Designing a minibinder against ribosomal protein bL12

The target is a protein from flowering plants (Mesangiospermae) that contains the C-terminal domain of large ribosomal subunit protein bL12. The binding site lies on its helices, and the binder is a 92-residue miniprotein. All structures and binding outcomes described here are computed, and none has been measured.

Target sequence: MRAISSEGMDVGSQGGASAGSAKGEEKKAEKTAFDVKLEKFDAAAKIKVIKEVRTFTNLGLKEAKDLVEKTPVLLKQGATKEEANEIIEKLKVAGAVAVME

Starting binder: SNNYYLLSKKERRKLRRILRDLRRARRKLRREPKKVRKYRRKAIRLIRRMVRVTKDAFIRDFYEDVKKIGISDYDGVETMIELAMELARQQL

Modelled complex:
């Protein structure tokens, strides 16, 4: 905990994380779970989007098609930031726009 | 979706043949990716036959989607074939 003492170095007393030093290890918790929402997709991409949705939801084909047809729709809850980014990128390649919330 | 009746032996045989033809179309598309329009047409025809054999509402809805969407790229057609194969297996 020398960092603390060095109150000096970042003495803003930020031994914890930066601004929000909101405590604590909340930083890991602040990465908190993320939700992925499908916003829209090109009509020509619908079939590829259904395929991608199945890979990370494990839904059967009928369920995945029904879900995608409800767009804009929540696809996944509780993903890590890394997981959510991967899903968003795969959907982008398939022709869809998705967001992390 | 709900199937109003179980498939007869004859209908299952037709559906197994459709499944084989879909699998073959996927293999040929993978070997001849430039012929995507050819295999799109073949796949849509096979999906239409699945509708007639199964009379399944979800399969009919899928058929209407793929006709309307105008899928023309390799990945889209390959995916269409793969999903059609899965629909056939689920009915068997």
């Amino acid at each position: 905990m020398r960092a603390i003492s060095s109150e000096g170095m970042d003495v803003g007393s930020q031994g914890g994380a930066s601004a929000g030093s909101a405590k604590g290890e909340e930083k890991k918790a602040e990465k908190t779970a993320f939700d992925v929402k499908l916003e829209k997709f090109d009509a020509a991409a619908k079939i590829k989007v259904i395929k991608e949705v199945r890979t990370f939801t494990n839904l059967g084909l009928k369920e995945a098609k029904d879900l995608v047809e409800k767009t804009p729709v929540l696809l996944k809850q509780g993903a890590t930031k890394e997981e959510a980014n991967e899903i968003i990128e795969k959907l982008k390649v398939a022709g869809a726009v998705a967001v992390m919330e | 979706s709900n199937n109003y009746y179980l498939l007869s032996k004859k209908e299952r045989r037709k559906l197994r043949r459709i499944l084989r033809d879909l699998r073959r179309a996927r293999r040929k598309l993978r070997r001849e990716p430039k012929k995507v329009r050819k295999y799109r047409r073949k796949a849509i025809r096979l999906i239409r036959r699945m509708v007639r054999v199964t009379k399944d509402a979800f399969i009919r809805d899928f058929y209407e989607d793929v006709k309307k969407i105008g899928i023309s790229d390799y990945d889209g057609v390959e995916t269409m074939i793969e999903l059609a194969m899965e629909l056939a297996r689920q009915q068997l």

The site combines hydrophobic residues, including A43, A44, I47, I50 and L61, with positively charged K46, K48, K51, R54, K62 and K65, and the acidic E69.

The starting binder meets it with helices 3 and 4 and the loop between them. Binder V66, I71 and T79 rest against target I47, while binder F58, L83 and L87 gather around target L61. Salt bridges run from binder D61 to target K65, D65 to K46 and K65, D73 to K48, E82 to K51, and E86 to R54. This design is the baseline until a better variant replaces it.

What does I69V+S72A do in the binder's connecting loop?

Prediction: The modelled interface is about as good as before, and the baseline stays. Binder I69 lies against target A44 and K46, while S72 has no stable partner. Both substitutions are small, removing a carbon and a hydroxyl respectively, but the variant's position is too uncertain to say which contacts survive.

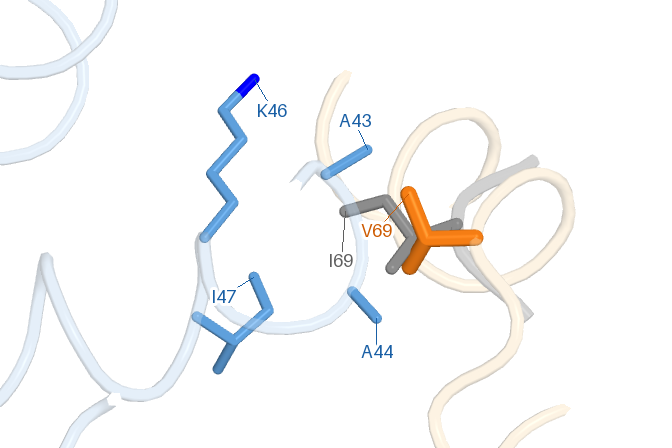
Binder I69V near target A43, A44, K46 and I47, with the old side chain gray, the new one orange and target residues blue. Only one of the repeated predictions is pictured each time, with dashes for its possible hydrogen bonds; the discussion ignores those that don't recur across predictions.

How does the binder fare with F62E+L83Y?

Prediction: The modelled interaction gets weaker, so the pair is dropped. Binder F62 grazes target I47 and K65, and L83 sits against target L61. The variant cannot be placed reliably. Exchanging an aromatic ring for a charge may disturb packing, or tyrosine may be too bulky at 83.

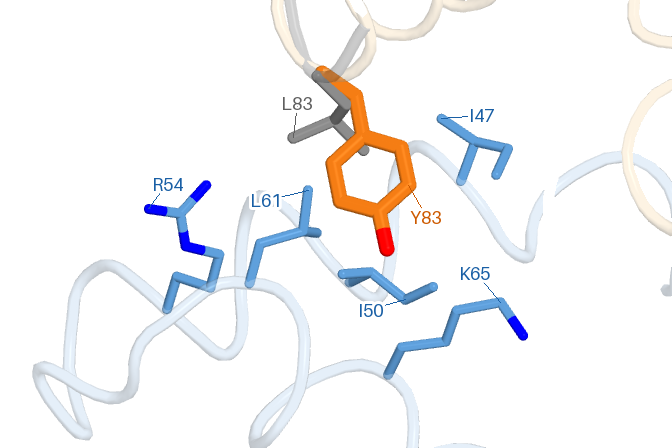
Binder L83Y, laid onto the baseline pose, near target I47, I50, R54 and L61.

What follows from replacing two acids, in D65G+E86L?

Prediction: The modelled interface deteriorates, and the baseline stands. Binder D65 pairs with target K46 and K65, although it also lies near the like charge of target E69, and binder E86 pairs with target R54. No dependable pose emerges, but neither glycine nor leucine can form a salt bridge. Either substitution could be responsible.

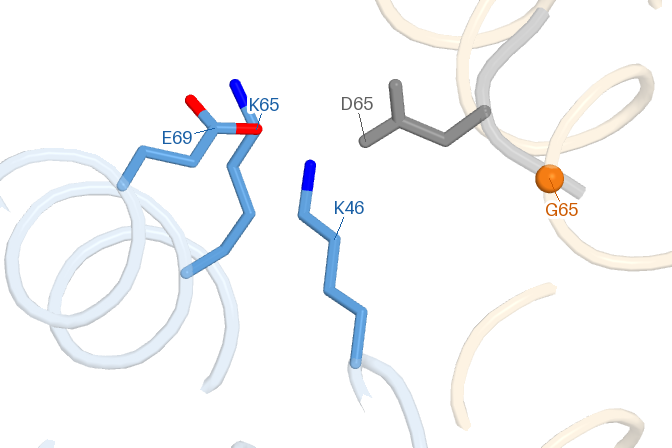
Binder D65G beside target K46, K65 and E69.

And what about adding two acids, with T79D+Q91E?

Prediction: The modelled interaction holds roughly level, and neither is kept. Binder T79 touches target I47 and K51. Aspartate stays against K51 and forms a salt bridge with it, but gives up I47, so gain and loss may cancel. Binder position 91 has no lasting contact in either form.

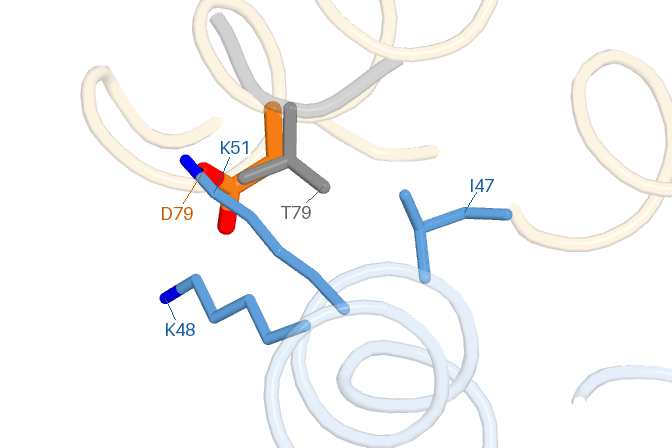
Binder T79D beside target I47, K48 and K51.

Where does D61I+L83Q lead?

Prediction: The modelled interface shows little change, leaving the baseline in place. Binder D61 is attracted to target K65 but close to the repelling target E69, so removing its charge may cut both ways. Binder L83, against target L61, turns polar. Without a trustworthy pose, the new contacts are unknown.

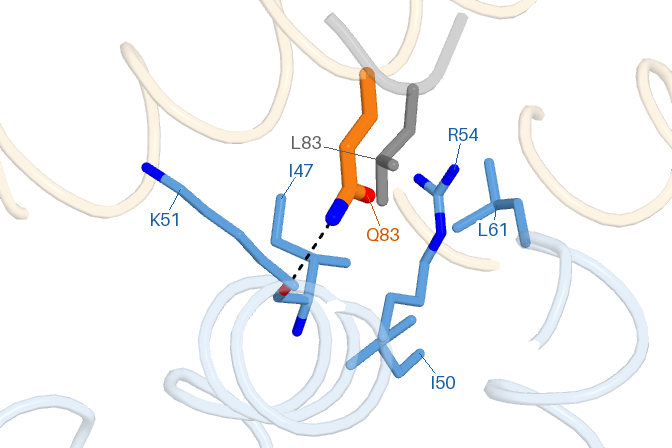
Binder L83Q near target I47, I50, K51, R54 and L61.

What is the effect of D65N+D75A?

Prediction: A weaker modelled interaction results, and the variant is set aside. Asparagine keeps the approximate shape of binder D65 without the charge that pairs with target K46 and K65. Binder D75 only brushes target K48. Losing negative charge opposite a lysine-rich surface is a plausible cause, though the variant's placement is unresolved.

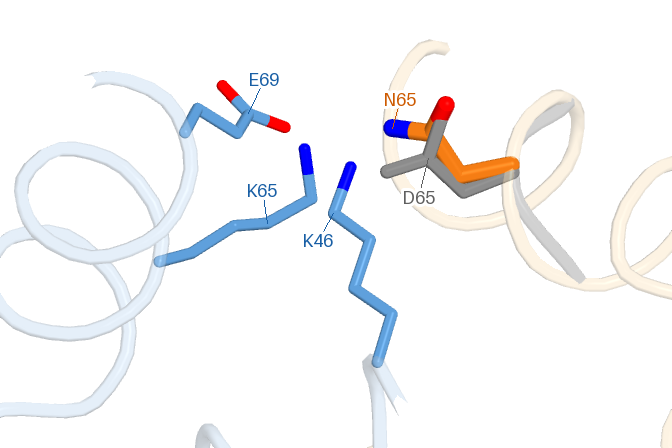
Binder D65N, laid onto the baseline pose, near target K46, K65 and E69.

How does S1V+L83I compare?

Prediction: The modelled interaction is about as strong as the baseline's, which is retained. Binder S1 has no regular contact with the target, and isoleucine preserves the size and hydrophobicity that L83 presents to target L61. That may explain the tie, but the variant has no settled pose to confirm it.

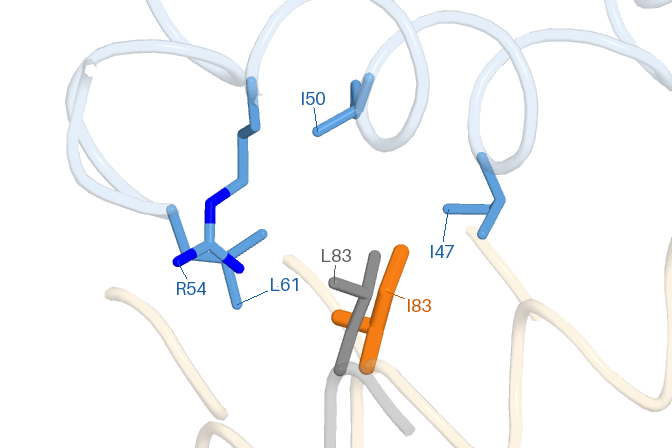
Binder L83I near target I47, I50, R54 and L61.

What happens with F58D+D65A+L87R?

Prediction: The modelled interface deteriorates, and all three are discarded. Binder F58 lies across target L61, K62 and K65, and binder L87 also meets L61. The variant puts charges at both hydrophobic positions and removes the acid of binder D65. Any of these could hurt, and its uncertain placement leaves the cause open.

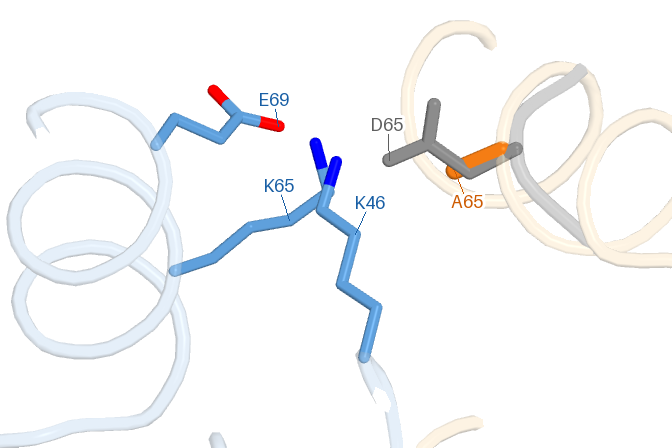
Binder D65A, laid onto the baseline pose, near target K46, K65 and E69.

What do two aromatic residues bring, in S1Y+T79W?

Prediction: There is no clear shift in the modelled interaction, so the baseline continues. Binder S1 lacks a steady partner, while T79 contacts target I47 and K51. Tryptophan is much larger than threonine, and with no reliable pose the contacts cannot explain why it makes so little difference.

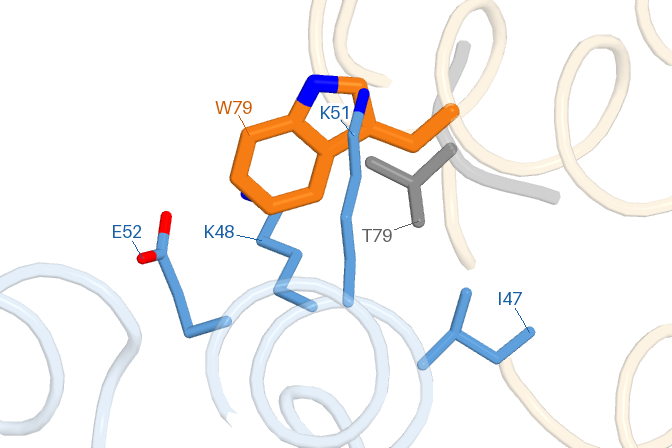
Binder T79W near target I47, K48, K51 and E52.

How does the design respond to G76Y+L87F+Q90D, all on helix 4?

Prediction: The modelled interface improves greatly, and this variant becomes the baseline. Binder G76 hardly reaches target K48, whereas Y76 rests on target I47, which binder L83 now contacts too. Binder F87 only skims target L61, where leucine packed against it, and D90 makes a glancing contact with L61 that Q90 lacked.

There are losses as well: binder D65 gives up its salt bridge to target K65, binder I69 leaves target K46, and binder I71 leaves target I47. Rearranged packing around I47 could help, as could extra negative charge near a positive site, but no single substitution can take the credit.

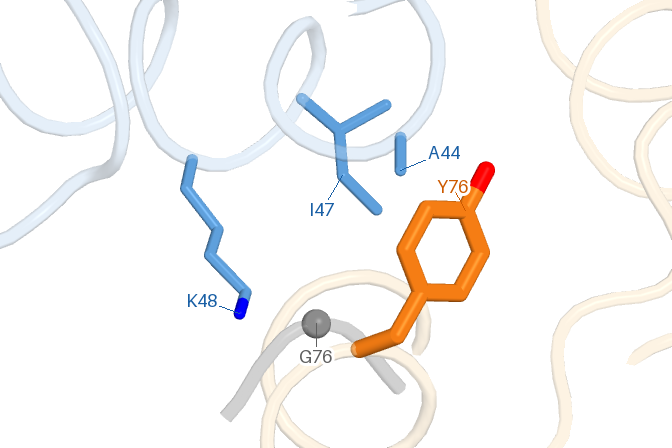
Binder G76Y near target A44, I47 and K48.

From this baseline, what does L83Q+F87L do?

Prediction: The modelled interaction gets stronger, and both substitutions are carried forward. In the baseline, binder L83 lies against target I47 and K51. Glutamine instead hydrogen-bonds to the backbone of I47 and leans on target L61, while the restored leucine at 87 regains its packing on L61. Binder D65 also settles against target K46. Meanwhile binder F58 leaves L61, and the salt bridges from binder D61 to target K65 and binder E82 to target K51 disappear.

A polar side chain can suit a hydrophobic patch when it finds a hydrogen-bond partner, which may be happening here. Yet L83Q brings no gain alongside D61I in the starting design, so the benefit may depend on its surroundings or owe much to F87L.

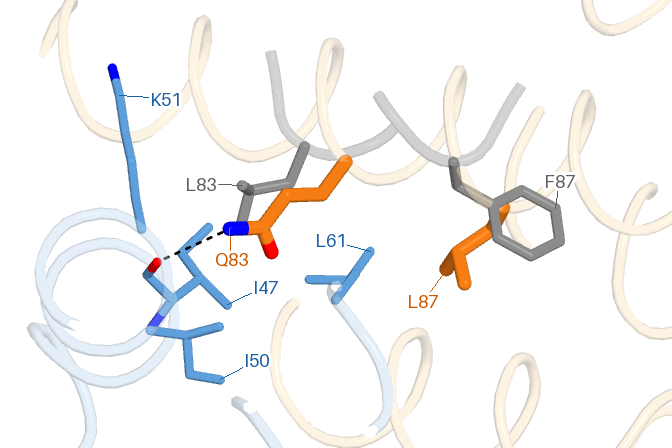
Binder L83Q+F87L near target I47, I50, K51 and L61.

What comes of S72A+Y76G?

Prediction: The modelled interface improves, making this the new baseline. Binder Y76 packs against target I47 and K48, which glycine scarcely reaches, and position 72 has no stable contact before or after. Elsewhere, binder K68 gains target A43, binder I69 moves from target A43 and A44 to I47, and binder E82 recovers its salt bridge with target K51. Removing the ring may let neighboring residues settle, or alanine may alter the loop. Either way, the tyrosine is dispensable here.

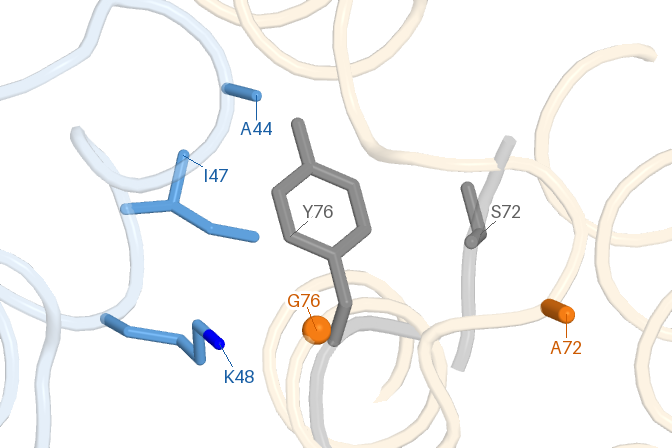
Binder S72A+Y76G with target A44, I47 and K48.

What does S1T+N3D do at the binder's amino terminus?

Prediction: The modelled interaction is essentially unchanged, and the pair is not adopted. Neither position engages the target consistently, before or after, which fits the outcome.

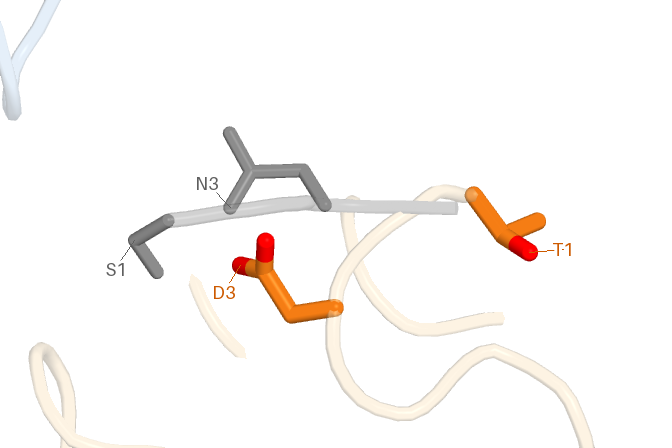
Binder S1T+N3D, with the old binder laid onto the new pose and no target residue close enough to draw.

How does A57K+T79K+Q83I turn out?

Prediction: The modelled interface deteriorates sharply, so the baseline holds. Binder A57 has no steady contact, but T79 sits against target I47, K48 and K51, where another lysine would probably be repelled. The isoleucine side chain also cannot reproduce the hydrogen bond from binder Q83 to the target backbone. Both explanations are inferences, since the variant has no convincing pose.

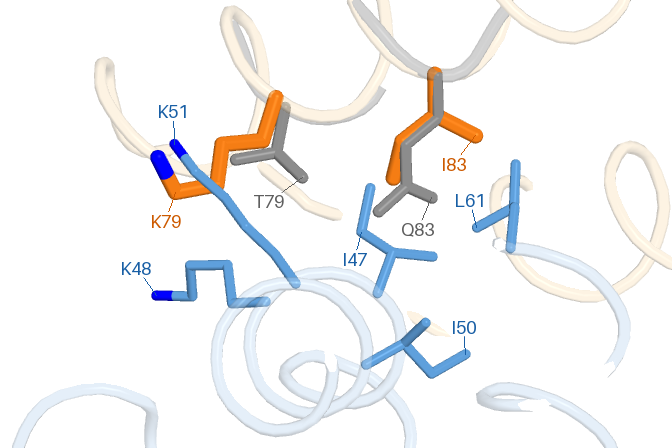
Binder T79K+Q83I, laid onto the baseline pose, near target I47, K48, K51 and L61.

What is the result of V66D+Q83D?

Prediction: The modelled interaction gets much weaker, and neither substitution is kept. The binder adopts a different pose. Its residue 66 exchanges packing on target I47 for a salt bridge with target K51. Its residue 83 still touches target L61, but trades the hydrogen bond to the I47 backbone for a salt bridge with target R54. New charge pairs apparently cannot make up for the lost hold on I47.

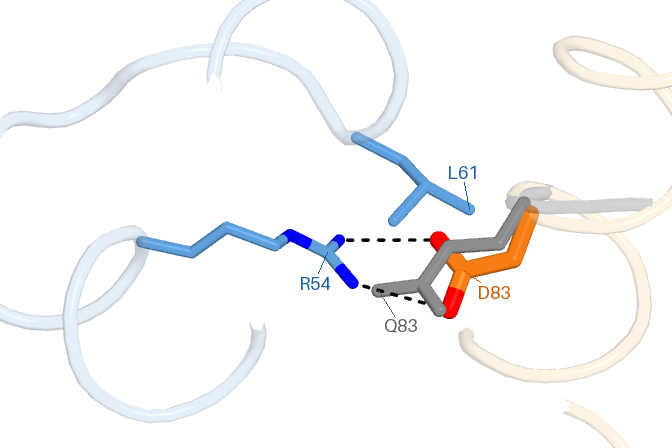
Binder Q83D near target R54 and L61, with the old binder laid onto the new pose.

What happens when the binder carries D65G+I69V?

Prediction: The modelled interface stays about level, and the baseline is retained. Binder V69 contacts target I47 as isoleucine does. Glycine at 65 loses the packing and salt bridge with target K46, but also escapes the like charge of target E69. Binder D61 now lies near E69, and binder K68 leaves target A43. So D65 appears expendable in this setting, and the earlier setbacks involving it may reflect the accompanying substitutions or the different baseline.

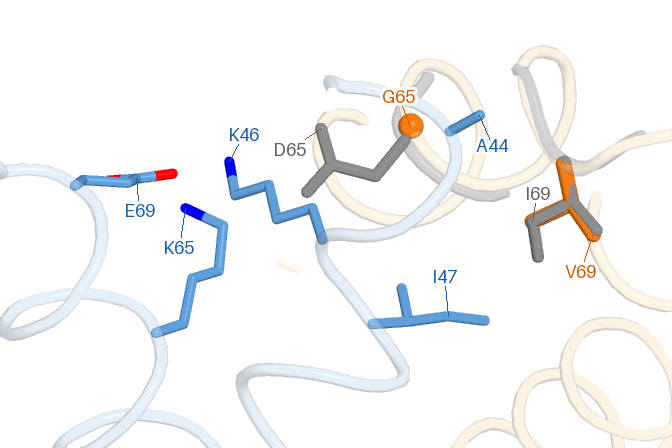
Binder D65G+I69V near target A44, K46, I47, K65 and E69.

The best design overall is the one reached with S72A+Y76G. It differs from the start by S72A+L83Q+Q90D, since positions 76 and 87 have returned to their original residues. Its modelled interface is far better than the starting one and is predicted with confidence.

Final binder: SNNYYLLSKKERRKLRRILRDLRRARRKLRREPKKVRKYRRKAIRLIRRMVRVTKDAFIRDFYEDVKKIGIADYDGVETMIEQAMELARDQL

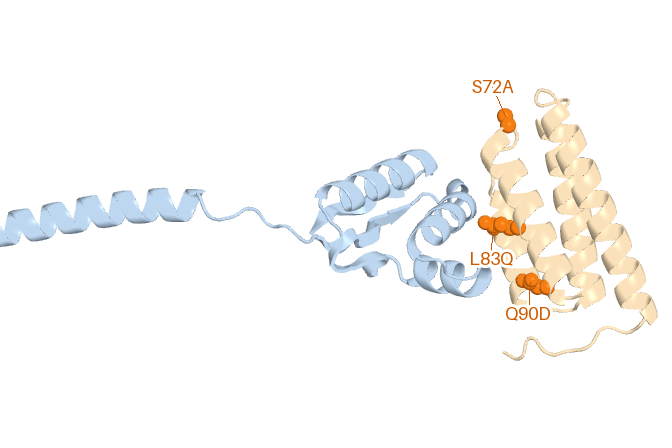
The whole final complex, with the target pale blue, the binder pale orange and side chains that differ from the start as orange spheres.

What, then, does this target want from a binder? The predictions favor an interface centered on target I47 and L61. Hydrophobic side chains at binder 66 and 69, together with T79, cover I47, while leucine at 87 meets L61 and binder F58 lies along target K62 and K65. Glutamine at binder 83 spans the center, touching L61 and hydrogen-bonding to the I47 backbone.

Around that center, the predictions favor acids facing positive charges: binder D61 with target K65, D73 with K48, E82 with K51, and E86 with R54. The bridge from binder D65 to target K46 seems optional in the final design, and the separate contributions of binder A72 and D90 are unknown. The changes to avoid, each seen only in combination, are charges at the hydrophobic binder positions 58, 62, 66 and 87, lysine at 79, replacement of Q83 by isoleucine or aspartate, and removal of acids in pairs.